Researcher: How does the starting design, a 70-residue minibinder, sit on azurin from Achromobacter denitrificans?

Azurin: AQCEATIESNDAMQYNLKEMVVDKSCKQFTVHLKHVGKMAKVAMGHNWVLTKEADKQGVATDGMNAGLAQDYVKAGDTRVIAHTKVIGGGESDSVTFDVSKLTPGEAYAYFCSFPGHWAMMKGTLKLSN

Starting binder: DEFDREMEANYRFLKRAVRKSPRALRDLREIARYLKRLIAEYARKGKFTPEELRRLRAMYRMYRRVLRAQ

Here is the predicted structure of the unmutated complex.
Amino acid sequence: AQCEATIESNDAMQYNLKEMVVDKSCKQFTVHLKHVGKMAKVAMGHNWVLTKEADKQGVATDGMNAGLAQDYVKAGDTRVIAHTKVIGGGESDSVTFDVSKLTPGEAYAYFCSFPGHWAMMKGTLKLSN
Amino acid sequence: DEFDREMEANYRFLKRAVRKSPRALRDLREIARYLKRLIAEYARKGKFTPEELRRLRAMYRMYRRVLRAQ
């Protein structure tokens, strides 16, 4: 089974995927985020942050307060299942998490927590059937 | 339209978030300033499609609305 995925982000504030499916047979899953644009991190930085759908708004709010130095994710936020660093154009970052953190049937969301991006840079994540 | 609804929801959310956080407000001012300059530069260079430019300019306007509300 495929236990990794690549998701791209760009200077137009877009991801190239709207949905991710994690095969339930995977023990760990790895997400490779690429920024295929050219804009600087401070202006058009992107990350990939995974939470339960219900926690997305609170995580995004607290991430804004945490600032870029903390990758727009509050340190120690237990609602965050996994997150990459904030990267700028031409950069990549990867994160690996235990699939045991996912519950079958639960709604999960991924999004970019860079201020304002989450409304346009978001998707769903679920375990396979 | 769906994009307009997304921008209005984003505006309301971001406005609440920056009201609670002086750091977030300062960061948003800088982000908006930088985004404006980069959009102008990339438009001159032909780097974005018309639709991409429209969406990025809408984001810039939304940031400005948030900042003016403070």
């Amino acid at each position: 089974a495929q236990c990794e995925a690549t998701i791209e982000s760009n200077d137009a504030m877009q991801y190239n995927l709207k949905e991710m499916v994690v095969d339930k047979s995977c023990k760990q899953f790895t997400v490779h985020l690429k920024h295929v644009g050219k804009m600087a991190k401070v202006a058009m930085g992107h990350n990939w942050v995974l939470t339960k759908e219900a926690d997305k708004q609170g995580v995004a709010t607290d991430g804004m307060n945490a600032g870029l130095a903390q990758d727009y994710v509050k340190a120690g936020d237990t609602r965050v299942i996994a997150h990459t660093k904030v990267i700028g154009g031409g950069e990549s970052d990867s994160v690996t998490f235990d699939v045991s953190k996912l519950t079958p049937g639960e709604a999960y969301a991924y999004f970019c927590s860079f201020p304002g991006h989450w409304a346009m840079m978001k998707g769903t994540l679920k375990l396979s059937n | 339209d769906e994009f307009d609804r997304e921008m209005e929801a984003n505006y309301r959310f971001l406005k609440r978030a920056v009201r609670k956080s002086p750091r977030a407000l300062r960061d948003l001012r800088e982000i908006a300033r930088y985004l404006k300059r980069l959009i102008a530069e990339y438009a001159r260079k032909g780097k974005f499609t018309p639709e991409e430019l429209r969406r990025l300019r809408a984001m810039y306007r939304m940031y400005r609305r948030v900042l003016r509300a403070q």

Modeller: Structures and changes in binding alike are computed here, not measured. The binder lays three helices across a largely hydrophobic surface. On helix 1, Phe3 and Met7 cover azurin's Met120, Asn10 hydrogen-bonds to its Gly116 backbone, and Phe13, Leu14 and Ala17 span the area around its Trp118 and Met64. Helix 2 runs past azurin's Pro115 towards Met39, while helix 3 meets its Ala12 and Met13. This design is our initial reference.

Researcher: What happens with Phe48Asn and Arg55Tyr?

Modeller: Predicted affinity decreases sharply. The binder's loop residue 48 lets go of azurin's Asp11, while position 55 on helix 3 shifts from azurin's Met120 to Ala12. Binder Met7 also leaves Met120, so uncovering that methionine may contribute.

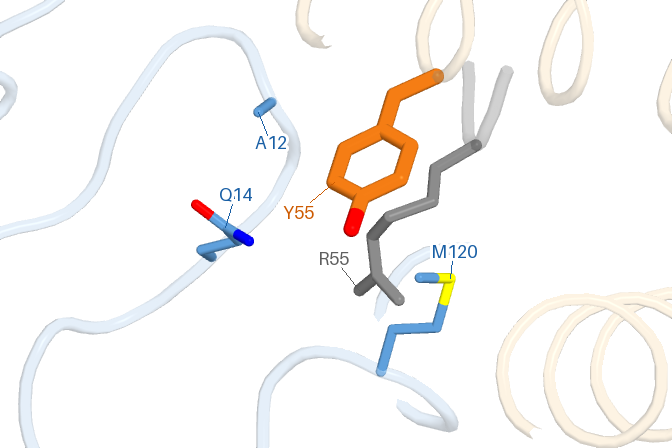
Arg55Tyr near azurin's Ala12 and Met120, with the old side chain gray, the new one orange and target residues blue. Each close-up shows one of several predicted models, with close polar atoms joined by dashes; the text goes by what most predictions agree on, which may be fewer bonds.

Researcher: And Arg23His with Lys47Asp?

Modeller: This step is predicted to weaken binding. His23 on helix 2 adds a hydrogen bond to azurin's Asn65, and Asp47 in the loop turns a like-charge encounter with its Lys38 into a salt bridge. Both look favorable, but helix 1 loses contacts with azurin's Trp118, Met120 and Lys122, which may outweigh them.

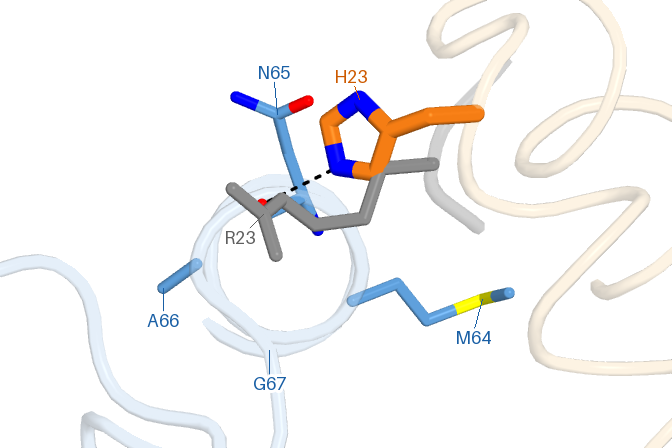
Arg23His beside azurin's Asn65 and Ala66.

Researcher: What about Asn10Val and Ala17Tyr, on helix 1?

Modeller: The result is a much poorer predicted binder, with no reliable placement. Valine cannot make asparagine's side-chain hydrogen bond to azurin's Gly116, and tyrosine may be too bulky where alanine met its Met64. Either could be responsible.

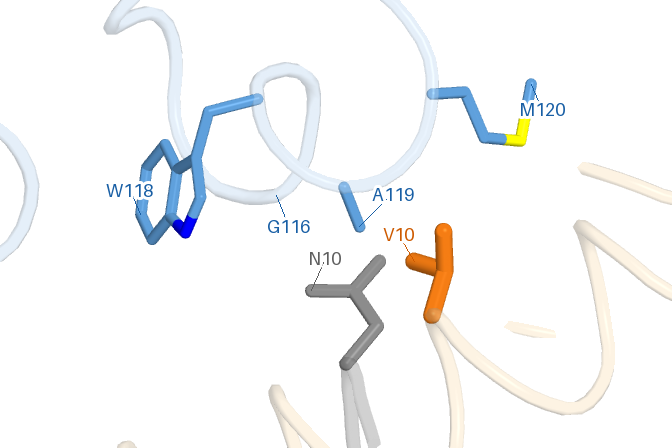
Asn10Val with azurin's Gly116, Trp118 and Ala119.

Researcher: How do Phe13Tyr, Leu28Ser, Ile31Phe and Glu52Met fare?

Modeller: They are predicted to diminish binding greatly, and the docking becomes uncertain. On helix 2, Ile31 originally rests against azurin's Phe114 and Pro115, with Leu28 grazing that proline. Enlarging one and making the other polar might spoil the fit, though the other mutations also alter interface residues.

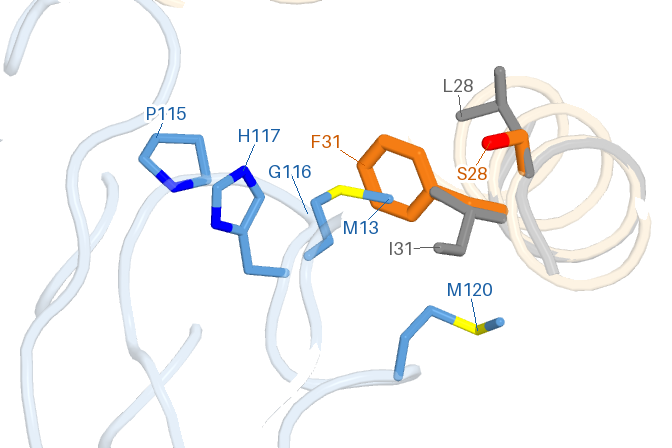
Ile31Phe and Leu28Ser near azurin's Pro115 and His117, with the old binder laid onto the new pose.

Researcher: Leu35Trp with Leu56Met?

Modeller: Predicted affinity decreases steeply. In the reference, Leu35 on helix 2 only brushes azurin's Met44, and Leu56 on helix 3 meets its Ala12 and Met13. Tryptophan may overfill the space, but the new arrangement is too uncertain to tell.

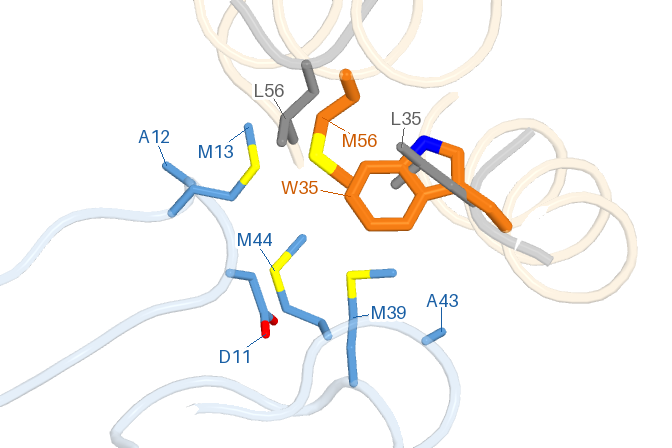
Leu56Met and Leu35Trp near azurin's Ala12, Met13 and Met44.

Researcher: What of Glu6Tyr, Phe13Lys, Leu35Phe and Leu56Tyr?

Modeller: These are predicted to weaken binding severely, leaving no dependable pose. They remove Glu6's salt bridge to azurin's Lys122, put a charge where Phe13 met its Trp118, and enlarge both leucines. No single cause stands out, and the start remains the reference.

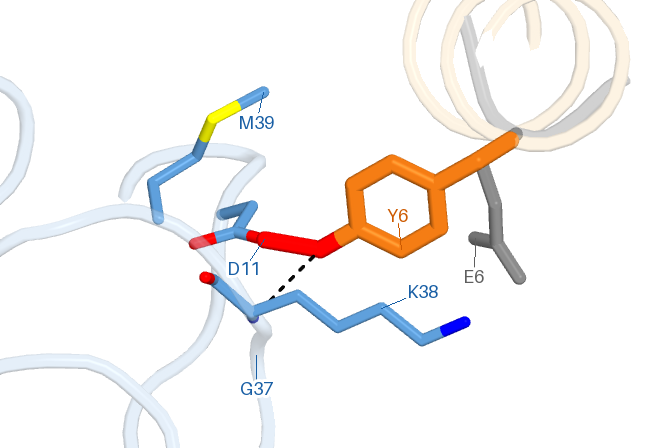
Glu6Tyr near azurin's Lys38 and Met39, with the old binder laid onto the new pose.

Researcher: And Glu6Asn with Met59Leu?

Modeller: This pair is predicted to strengthen binding and is carried forward. Position 6 on helix 1 trades its salt bridge for packing against azurin's Ala119 and Met120. Position 59 on helix 3 keeps the target's Met13 but releases Gly116 and Met120, while binder Asn10 gains a hydrogen bond to the Ala119 backbone. The shorter side chains may let helix 1 settle against this target loop.

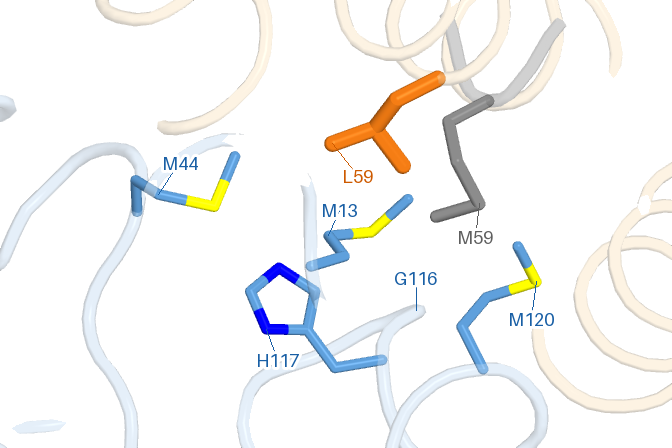
Met59Leu among azurin's Met13, Gly116 and Met120.

Researcher: What do Arg23Lys and Glu51Leu do?

Modeller: Predicted affinity increases slightly, making this the reference. Lys23, like the arginine, only skims azurin around Asn65. Leu51 on helix 3 reaches the target's Ala12, whereas glutamate had no lasting partner. That small hydrophobic contact plausibly helps, although binder Glu52 now lies near azurin's like-charged Asp11.

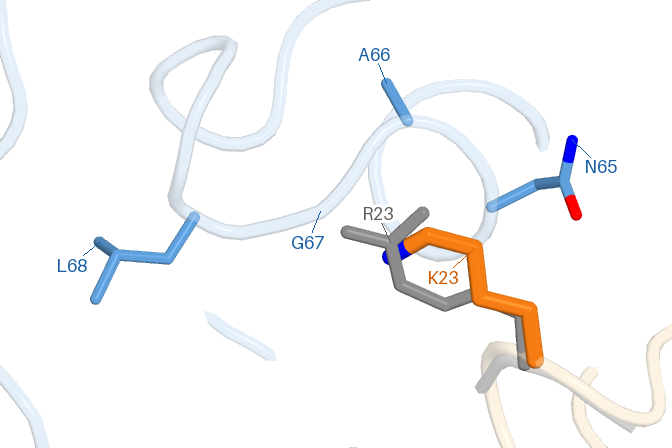
Arg23Lys beside azurin's Asn65, Ala66 and Gly67.

Researcher: How about Asn6Glu and Phe13Glu?

Modeller: That gives a poorer predicted binder. Glu6 keeps azurin's Met120 but loses Ala119. Glu13 hydrogen-bonds to the target's Gln57 and still meets Trp118, but gives up the ring's contacts with Ala60, Thr61 and Met64. A carboxylate probably suits this largely nonpolar patch badly.

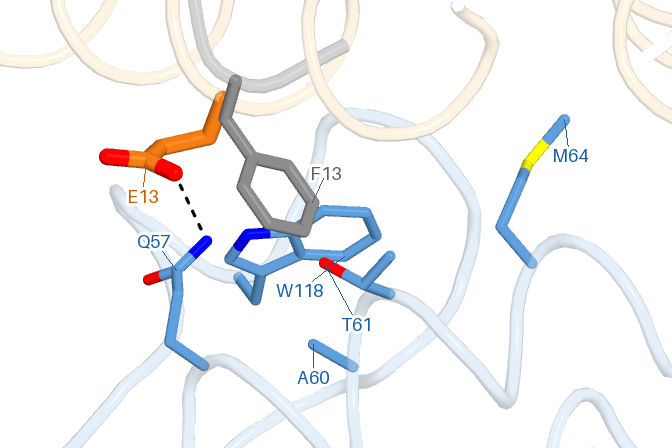
Phe13Glu facing azurin's Gln57, Thr61 and Trp118.

Researcher: And Asn10Glu with Phe13Ile?

Modeller: Predicted affinity is about unchanged, so the reference stays. Glu10 hydrogen-bonds to the backbone of azurin's Trp118, Ala119 and Met120, while Ile13 retains only Trp118. A gain may offset a loss, or both may matter little.

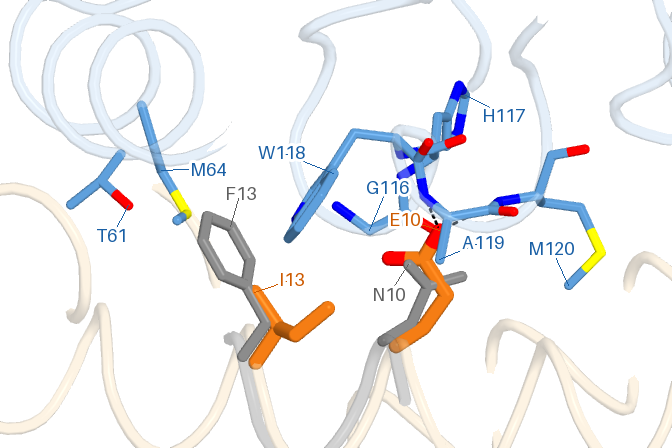
Asn10Glu and Phe13Ile near azurin's Trp118, Ala119 and Met120.

Researcher: What follows from Asn6Glu, Asn10Ala, Lys15Ala and Arg55Glu?

Modeller: They are predicted to diminish binding heavily, and the binder finds no convincing position. Lys15 has no stable target contact in the reference, but Asn10 bonds to azurin's backbone at Gly116 and Ala119, and Arg55 does so at Ala12. Losing both attachments while adding negative charge may be too much.

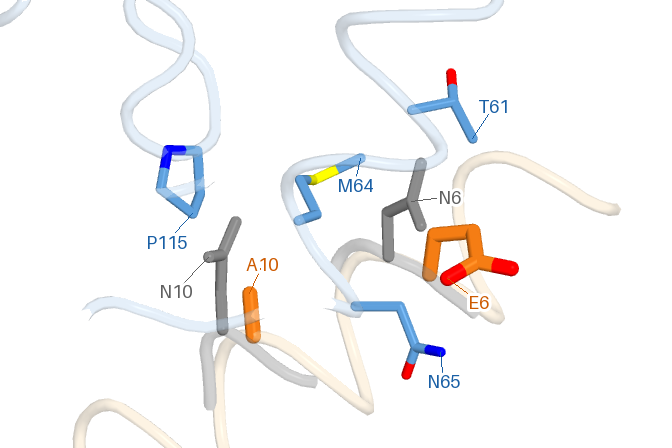
Asn10Ala and Asn6Glu near azurin's Thr61, Met64 and Asn65, with the old binder laid onto the new pose.

Researcher: What about Leu14Val, Ala17Val, Tyr34Glu and Leu56Ala?

Modeller: Together they are predicted to boost binding, and all enter the reference. Val14 keeps azurin's Met64, and Val17 now touches its Thr61 as well as Met64. Glu34 meets the target's Val42, as tyrosine did. Ala56 withdraws from azurin's Met39, which binder Leu35 and Tyr42 take up. A snugger fit around these methionines is plausible, though no mutation can be credited alone.

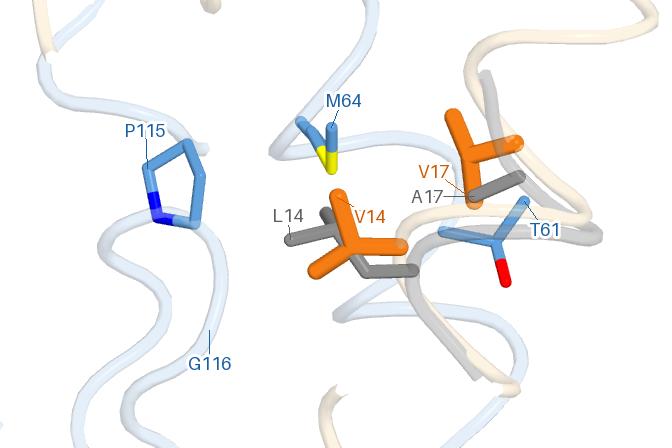
Leu14Val and Ala17Val beside azurin's Thr61 and Met64.

Researcher: Phe13Leu with Val14Ile?

Modeller: Predicted binding holds about level, and neither is kept. Leu13 loses azurin's Ala60 and Thr61 but stays on Trp118, while Ile14 extends to its Pro115 and Gly116. The hydrophobic packing seems merely redistributed.

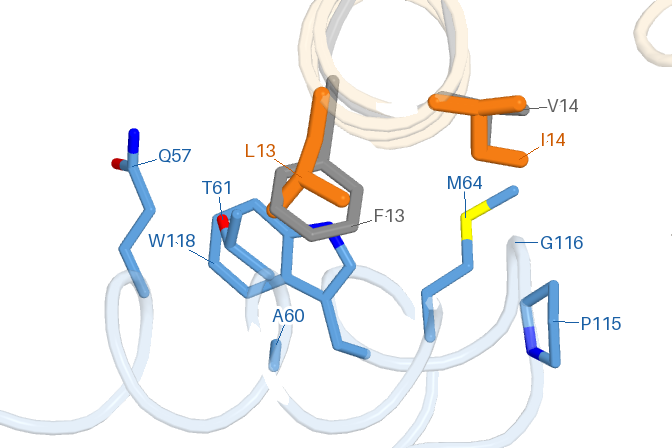
Phe13Leu and Val14Ile near azurin's Met64, Pro115 and Trp118.

Researcher: And Asn10Ala with Met62Leu?

Modeller: There is little change in predicted affinity, so the reference stands. Ala10 still touches azurin's Gly116 but forfeits the hydrogen bonds, and position 62 on helix 3 loses a marginal contact with that glycine. Asn10's bonds therefore appear dispensable in this setting.

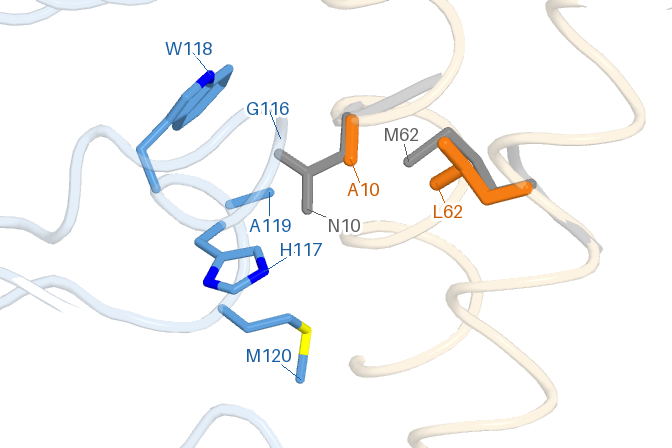
Asn10Ala and Met62Leu near azurin's Gly116 and Ala119.

Researcher: How do Asn6Glu, Phe13Leu, Lys45Glu and Leu51Arg compare?

Modeller: They give a comparable predicted binder and are not adopted. Glu6 regains the salt bridge to azurin's Lys122, Leu13 keeps only its Trp118, Arg51 meets its Ala12 as leucine did, and position 45 stays off the interface. Since Glu6 is tolerated here, Phe13Glu looks the likelier cause of the loss when those two came together.

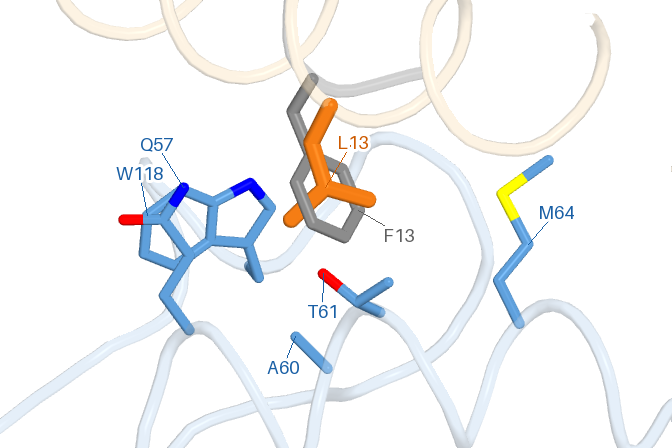
Phe13Leu facing azurin's Ala60, Thr61 and Trp118.

Researcher: Which design is best overall?

Modeller: The one carrying Glu6Asn, Leu14Val, Ala17Val, Arg23Lys, Tyr34Glu, Glu51Leu, Leu56Ala and Met59Leu. It is a far better predicted binder than the start, with a confidently modelled interface.

Final binder: DEFDRNMEANYRFVKRVVRKSPKALRDLREIARELKRLIAEYARKGKFTPLELRRARALYRMYRRVLRAQ

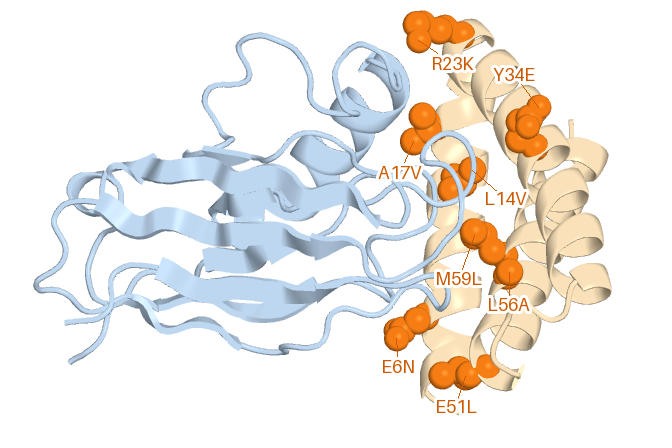
The final complex, with azurin pale blue, the binder pale orange and side chains that differ from the start as orange spheres.

Researcher: So what does azurin want from a binder?

Modeller: The predictions favor hydrophobic cover for its methionines: binder Phe3 and Met7 on Met120, valines at 14 and 17 on Met64, Leu59 on Met13, and Leu35, Leu38, Tyr42 and Phe48 around Met39. Binder Ile31 covers the target's Phe114 and Pro115, and position 13 suits phenylalanine, leucine or isoleucine against its Trp118. The binder's Asn6, Asn10, Tyr42, Arg55 and Tyr63 hydrogen-bond to azurin's loop backbones, though 6 and 10 can accept substitutes.

The cautions are inferred from combined mutations. The predictions disfavor a charge at binder position 13, aromatic bulk at 17, 31, 35 or 56, and replacing Phe48 or Arg55. Steps that add salt bridges bring no predicted gain, so close-fitting nonpolar side chains look the better priority.